# A nanobody interface with BolA-like protein 3

The target is BolA-like protein 3 from Mollusca, with the sequence: MTEGEQKIFQVLKKKFPKHTEIQVADISGGCGAMFEVSIEAEEFRGLKTVKQHMLVNQALKEEIAQMHGMRINTKVPS

The starting nanobody, numbered sequentially along its chain like the target, is: QVQLVESGGGLVQAGDSLTLSCAASGRTDDIQQMGWFRQHPGKEREFVASINVATGPPYYADSVKGRFTISRDDVKNMVYLQMNSLKPEDTAVYYCAASRFVIKLFPARFVEYWGQGTQVTVSS

Predicted starting complex, target first:
Amino acid sequence: MTEGEQKIFQVLKKKFPKHTEIQVADISGGCGAMFEVSIEAEEFRGLKTVKQHMLVNQALKEEIAQMHGMRINTKVPS
Amino acid sequence: QVQLVESGGGLVQAGDSLTLSCAASGRTDDIQQMGWFRQHPGKEREFVASINVATGPPYYADSVKGRFTISRDDVKNMVYLQMNSLKPEDTAVYYCAASRFVIKLFPARFVEYWGQGTQVTVSS
Repeated sequence: MTEGEQKIFQVLKKKFPKHTEIQVADISGGCGAMFEVSIEAEEFRGLKTVKQHMLVNQALKEEIAQMHGMRINTKVPS
Repeated sequence: QVQLVESGGGLVQAGDSLTLSCAASGRTDDIQQMGWFRQHPGKEREFVASINVATGPPYYADSVKGRFTISRDDVKNMVYLQMNSLKPEDTAVYYCAASRFVIKLFPARFVEYWGQGTQVTVSS
């Protein structure tokens, strides 16, 4: 993982202790400008997709401020 | 497939206010950012404002900061642009835009869906 990917991964791991899966990828060719995040976490249960995305946005507020964009995918564990 | 439909454009006098609306329909679950761009005659589209669909502080171009307010109704999948203290230099075609990315700086190349545009004309 790049340094940017590692940083995002560690923030998500801390903020979502009930996660079952976290994947972070730099989709800007390693430049740290654009990331895709996929996270599966029990914290999302019972929430509409927009609210699940809200939690991730809030968790990564400082990191998003330092990049151009992020694609967020969320899933509730089965 | 997301469709964006703008409304609310028109002819107004300098100093007036106008509200643009954008209705999003189709497969909107993946949309993370919505916003507005404008195109002056003979120029490329420029960013005006955007809003994160979930949390975000809105983001504004410096030329509109303090005069324009972007807001969202996520139940209706609507985005609004309240334009106050309009100036002749605000005359443009205004486009609703949407992306599956959370984008602080909303470059046009990351816009995945465009509306058809609505004309705003501000006379002096």

All structures and outcomes here are computed, so statements about binding describe the predicted quality of an interface and have not been tested by experiment.

## The CDR1 and CDR3 loops

The first trial combines Gln32Asp + Pro107Ile, and the modelled interface improves. The starting nanobody has no reliable placement on the target, whereas the new Asp32 in CDR1 rests against target His53 and hydrogen-bonds to it. Ile107 in CDR3 makes no consistent contact, although removing a proline could change the shape of the loop, so neither swap can take sole credit. Both enter the parent sequence, the best design so far, on which each subsequent trial is built.

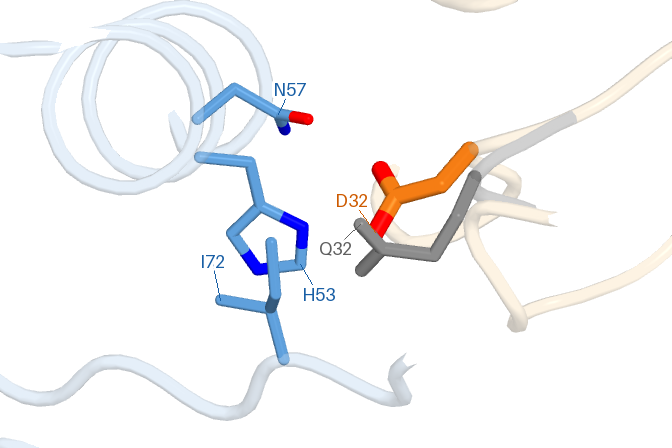
Gln32Asp beside target His53, Asn57 and Ile72, with the old side chain in gray, the new one in orange and target residues in blue. These views use one predicted model apiece and draw its polar contacts as dashes; the text follows the consensus of the predictions, so the two can differ.

Arg100His + Phe110Tyr, both in CDR3, is predicted to boost binding. Arg100 places its positive charge near that of target Arg71. Histidine keeps the contact while probably relieving the repulsion, and binder Asp30 gains a salt bridge to Arg71. Tyr110 only grazes target Met34 and His68, where Phe110 lies firmly against Met34. Charge is the more evident explanation, though it is not tested separately, and both swaps are retained.

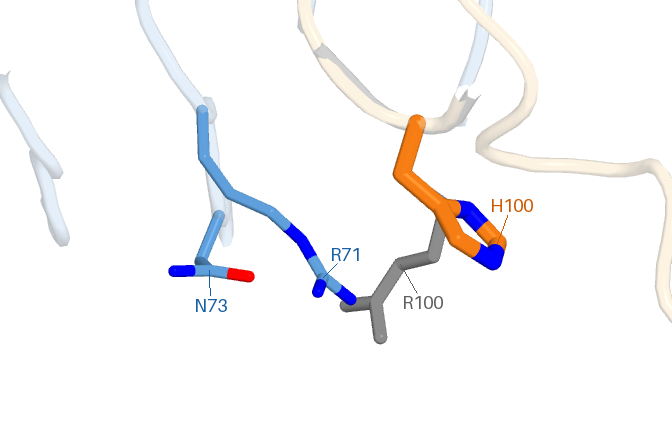
Arg100His with target Arg71 and Asn73.

With Val102Ile, the modelled interface is essentially unchanged. Either CDR3 residue forms a main-chain hydrogen bond with target Met70, an interaction that needs no particular side chain. The larger isoleucine reaches target Asn57, and binder Tyr110 settles against His68, but these additions bring no net advantage. The parent sequence keeps valine.

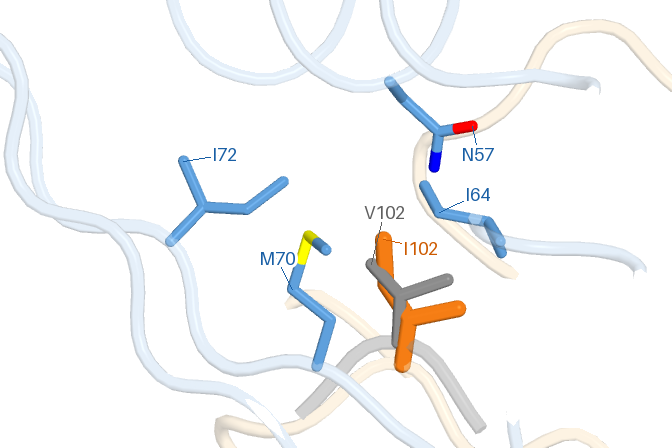
Val102Ile among target Asn57, Ile64, Met70 and Ile72.

## The helical face and the neighbouring strand

Asp32His + Val53Ser is expected to hurt greatly, and the nanobody can no longer be placed with confidence. Histidine removes the carboxylate that bonds to target His53, while serine in CDR2 takes away the nonpolar surface that binder Val53 presents to target Val50 and Met54. Both swaps affect contacts with the same helix, and either could be responsible. The pair is discarded.

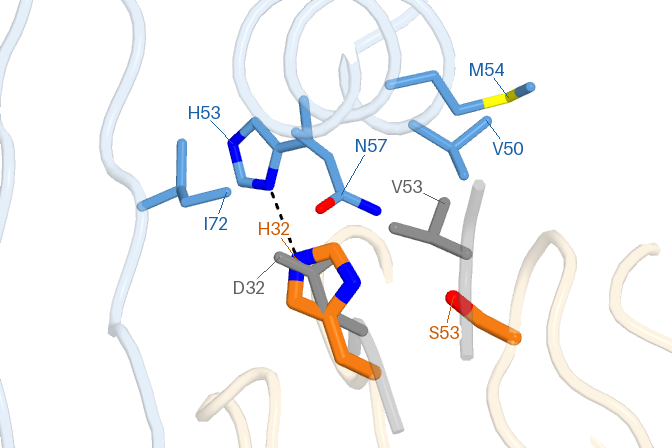
Asp32His + Val53Ser near target Val50, His53 and Met54.

Ile103Tyr makes no appreciable difference to predicted binding. In CDR3, Ile103 has only glancing contact with target His68 and Gly69, whereas the tyrosine ring lies against Met34 and Gly69. There is apparently room for an aromatic group here but little reward for supplying one, and isoleucine stays.

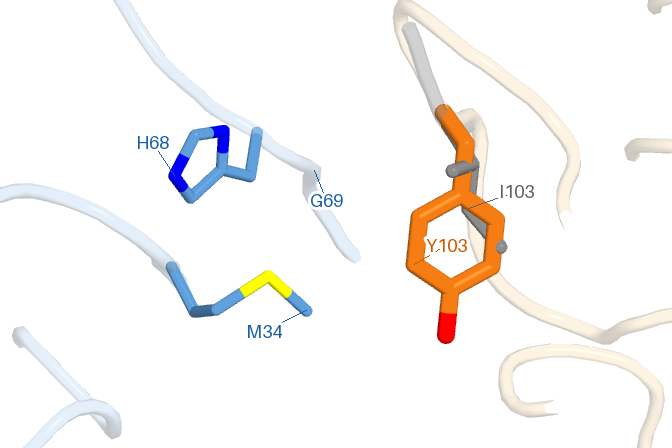
Ile103Tyr with target Met34, His68 and Gly69.

The modelled interface deteriorates under Asp29Ser + Asp32Ser, which removes two negative charges from CDR1. Ser29 scarcely reaches target Thr49, and Ser32 loses the hydrogen bond and close fit to His53. The binder also loses the Asp30 salt bridge and the Val53 contacts with target Val50 and Met54, while its Leu105 and Tyr110 move against His68. Serine may be too short, or too weak a partner, to hold CDR1 against the helix. Both aspartates remain.

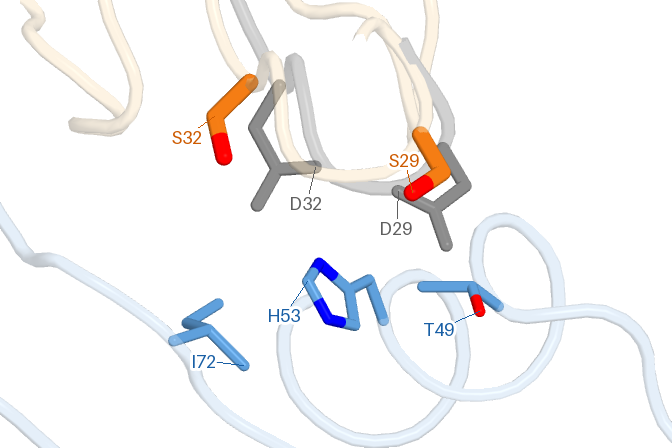
Asp29Ser + Asp32Ser beside target Thr49, His53 and Ile72.

His100Gln + Phe101Tyr is predicted to diminish binding and is not adopted. Gln100 hydrogen-bonds to target Arg71, but the salt bridge from binder Asp30 to that arginine disappears. Tyr101 covers the same largely hydrophobic patch as phenylalanine, formed by target Ile27, Met34, Met70 and Arg71. Trading a salt bridge for a neutral hydrogen bond could explain the decline, as could the cost of putting a hydroxyl into that patch.

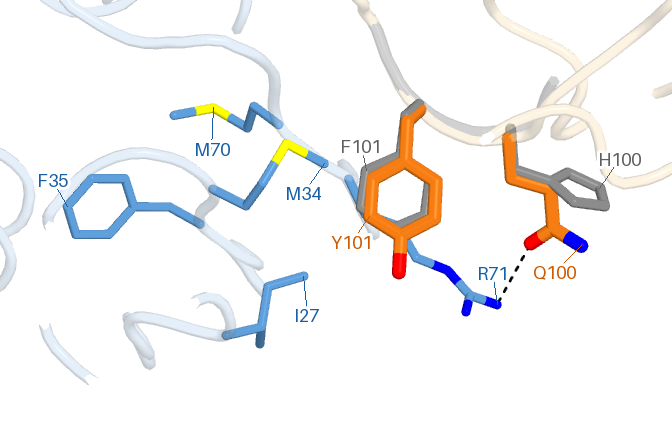
His100Gln + Phe101Tyr against target Ile27, Met34, Phe35, Met70 and Arg71.

## CDR3 and the margins of the site

Lys104Pro is predicted to boost binding substantially. Lys104 lies against target His68 and hydrogen-bonds to the backbones of Ala65 and His68. Proline gives up these interactions and rests on the hydrophobic Ile64 instead. Elsewhere, binder Asn52 gains a hydrogen bond to target Asn57, Ala54 meets His53, and Phe101 extends to Gly69, while binder Val53 leaves Val50 and Met54.

Because proline restricts the backbone, it plausibly holds CDR3 in a shape that seats the whole nanobody better, which would outweigh the lost hydrogen bonds. Pro104 joins the parent sequence.

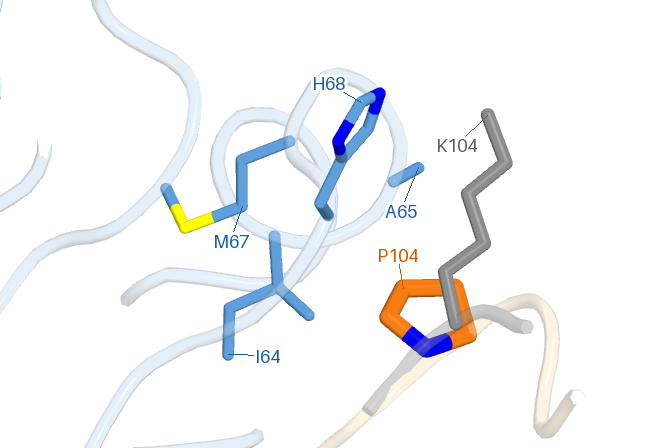
Lys104Pro with target Ile64, Ala65, Met67 and His68.

The next trial, His100Ile + Tyr110Leu, makes the modelled interface deteriorate sharply and is rejected. In the current parent sequence, Tyr110 both leans on target His68 and hydrogen-bonds to it. Leucine has neither ring nor hydroxyl and makes only marginal contact. Ile100 still touches target Arg71, but the Asp30 salt bridge is lost, as is the contact between binder Phe101 and target Gly69. Both trials that replace His100 lose this salt bridge, suggesting that histidine helps accommodate it, though each includes a second swap.

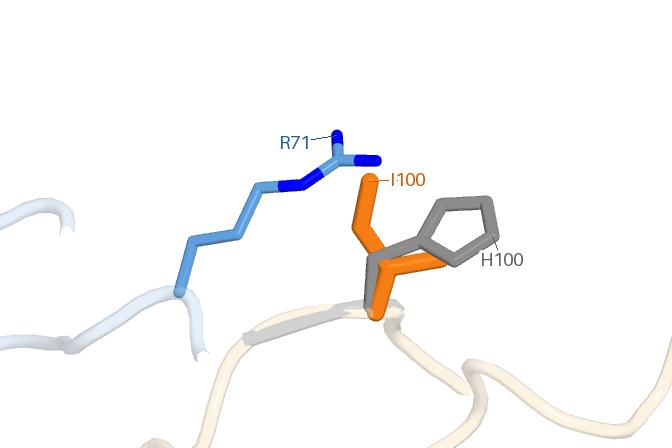
His100Ile beside target Arg71.

Asp29Gly is expected neither to help nor to hurt, and the parent sequence is left as it is. Glycine all but abandons the CDR1 contact with target Thr49, so the Asp29 side chain appears to contribute little. In hindsight, this points to position 32 as the likelier source of the decline with the paired serines, although that trial uses an earlier parent sequence.

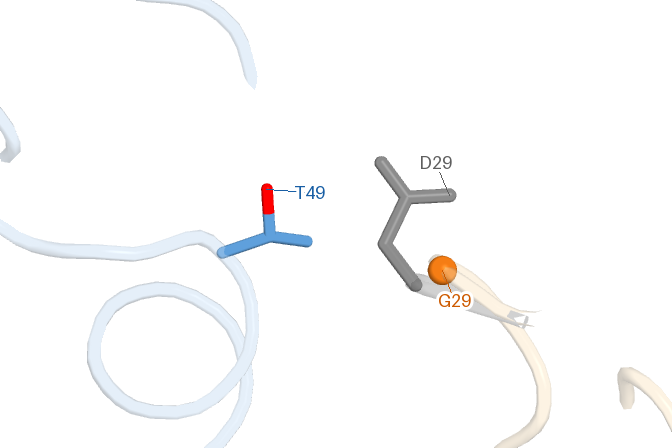
Asp29Gly next to target Thr49.

For Asp29Ile + Phe101Ser, predicted binding is greatly diminished, and no dependable binding arrangement emerges. Phe101 normally spans target Ile27, Met34, Gly69, Met70 and Arg71, a surface that a small polar serine cannot cover. Since position 29 tolerates losing its side chain, the missing ring is the more probable cause, although a bulky isoleucine near target Thr49 may carry its own penalty. Neither swap is kept.

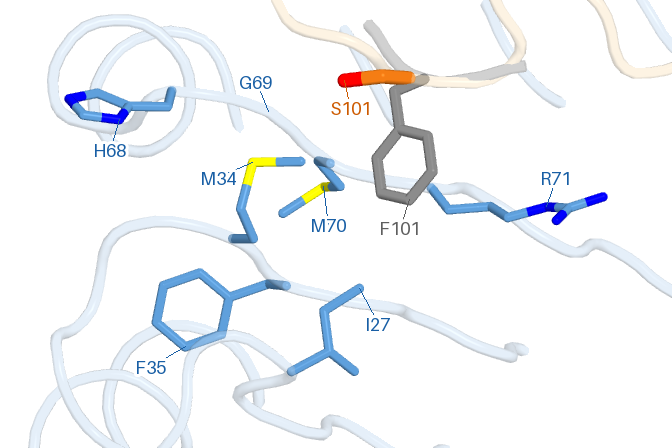
Phe101Ser, with the variant laid onto the earlier design's pose, among target Ile27, Met34, Phe35, Gly69, Met70 and Arg71.

## The surfaces around target Asn57 and His68

Asn52Leu, in CDR2, is expected to hurt. Leucine is similar in size to asparagine but cannot reproduce its side-chain hydrogen bond to target Asn57, which it only brushes. Binder Ala54 loses target His53 and Met54, and Asp29 loses Thr49. New contacts from binder Val53 to Val50 and from Val102 to Ile64 do not compensate. The polar pairing seems to help align CDR2 on the helix, and Asn52 is retained.

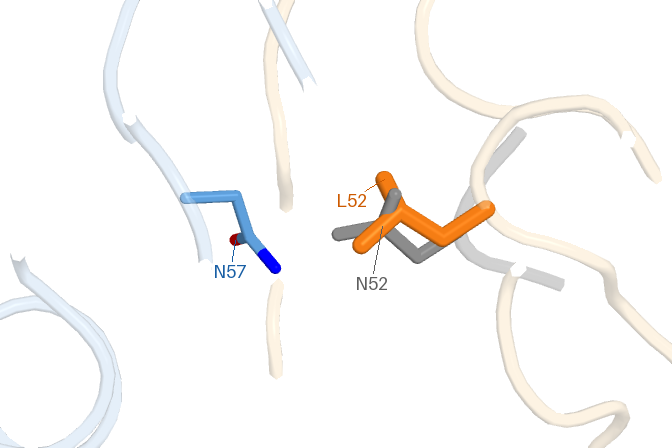
Asn52Leu facing target Asn57.

With Asp32Trp + Tyr110Gln, the modelled interface deteriorates severely, leaving no credible placement for the nanobody. The swaps alter the binder's hydrogen-bond partners for both target His53 and His68. Tryptophan puts a large uncharged ring system where a compact carboxylate fits, and glutamine removes the aromatic surface at position 110. The pair is set aside.

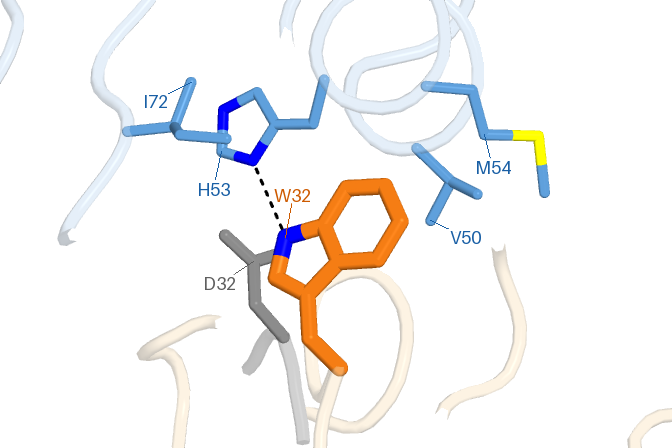
Asp32Trp near target Val50, His53, Met54 and Ile72.

Tyr110Gln alone is predicted to diminish binding, though less drastically, and is also rejected. Glutamine hydrogen-bonds to the backbone of target His68 but lacks the close fit of the tyrosine ring, and binder Phe101 loses contact with target Gly69. A hydrogen bond by itself therefore seems insufficient here. Because this variant still adopts a defined position, the further damage in the preceding trial can be attributed to adding Asp32Trp.

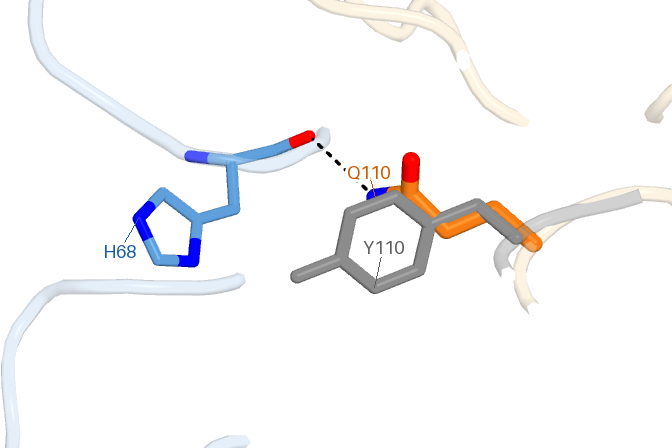
Tyr110Gln beside target His68.

Val102Leu causes the modelled interface to deteriorate. The main-chain hydrogen bond to target Met70 survives, and leucine adds contacts with Asn57 and Ile72. However, binder Ala54 separates from target His53 and Met54, and Asp29 from Thr49. Isoleucine is tolerated here in an earlier parent sequence, so size alone is an unlikely explanation. Valine and isoleucine both branch next to the backbone, whereas leucine branches farther out and may push the binder away from the helix. Val102 stays.

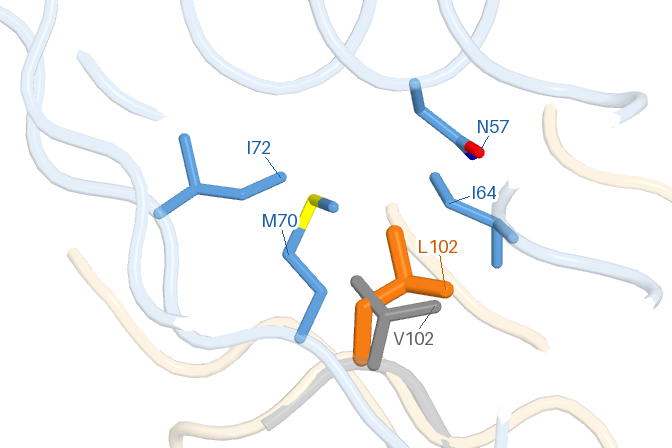
Val102Leu among target Asn57, Ile64, Met70 and Ile72.

Phe101Gly + Tyr110Ser is expected to hurt severely, and the model again finds no convincing complex. CDR3 loses both the ring covering the target patch around Met34 and Met70 and the ring lying against His68, while glycine may also loosen the loop. The effects cannot be separated, but the result agrees with the other trials that remove either ring. The parent sequence keeps both.

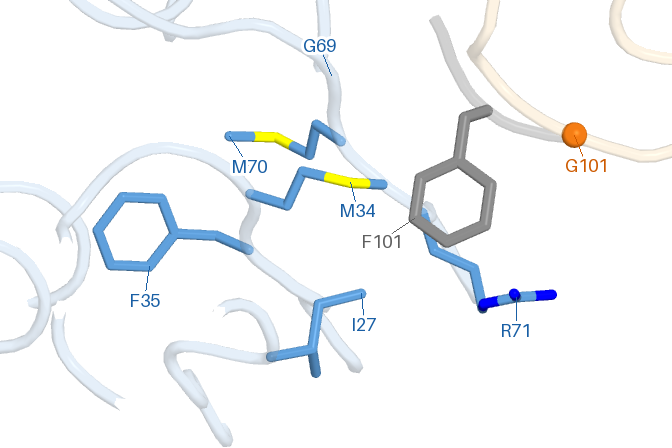
Phe101Gly over target Ile27, Met34, Phe35, Gly69, Met70 and Arg71.

Ala54Phe + Thr55Ser, in CDR2, is predicted to diminish binding. Phe54 preserves alanine's contacts with target His53 and Met54 and extends to Asn57, while binder Val53 regains target Val50. Ser55, however, gives up threonine's contact with Asn57 and merely skims Met54, and the Asn52 hydrogen bond to Asn57 is lost. The large ring may crowd this polar pairing, or the threonine methyl may be needed to support it. The swaps are not carried forward.

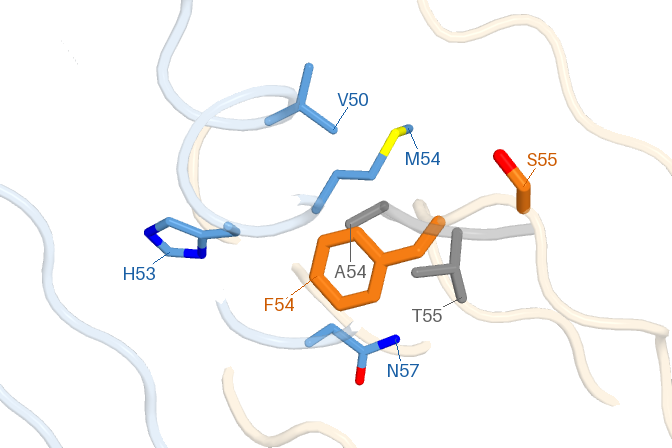
Ala54Phe + Thr55Ser along target Val50, His53, Met54 and Asn57.

## The interface as a whole

The best design carries Gln32Asp + Arg100His + Lys104Pro + Pro107Ile + Phe110Tyr. Its interface is confidently modelled, and it is predicted to bind far better than the starting nanobody.

Its sequence is: QVQLVESGGGLVQAGDSLTLSCAASGRTDDIDQMGWFRQHPGKEREFVASINVATGPPYYADSVKGRFTISRDDVKNMVYLQMNSLKPEDTAVYYCAASHFVIPLFIARYVEYWGQGTQVTVSS

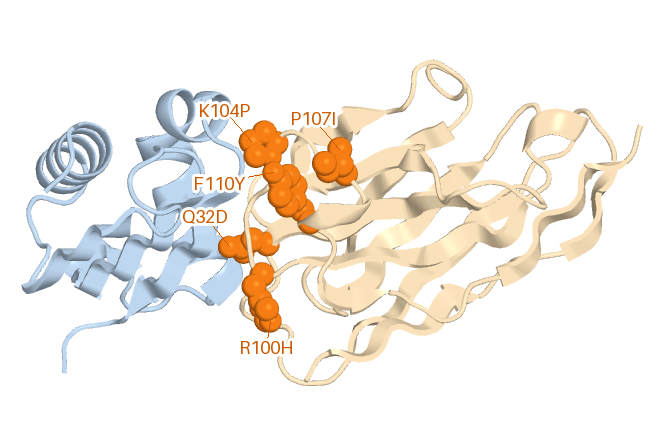
The final complex, with the target in pale blue, the binder in pale orange and the side chains that differ from the start as orange spheres.

The predictions favor a binder that joins aromatic and hydrophobic contacts in CDR3 to compact polar contacts on the target helix. Phe101 covers the patch formed by target Ile27, Met34, Gly69, Met70 and Arg71. Val102, a small branched residue, supplies a backbone bond to Met70, and the rigid Pro104 sits against Ile64. Tyr110 offers target His68 both a ring and a hydrogen bond.

On the helix, target His53 is best served by the short carboxylate of binder Asp32, and Asn57 by the amide of Asn52, with Ala54 and Thr55 fitting alongside. Target Arg71 favors an acidic partner, binder Asp30, with histidine at position 100. Binder positions 29 and 103 appear more permissive, tolerating glycine and tyrosine respectively.

The predictions argue against a positive charge facing target Arg71, removal of either aromatic ring at binder positions 101 and 110, bulk at position 32, and leucine at 52 or 102. Additional contacts are not favored when they come at the expense of the fit along the target helix.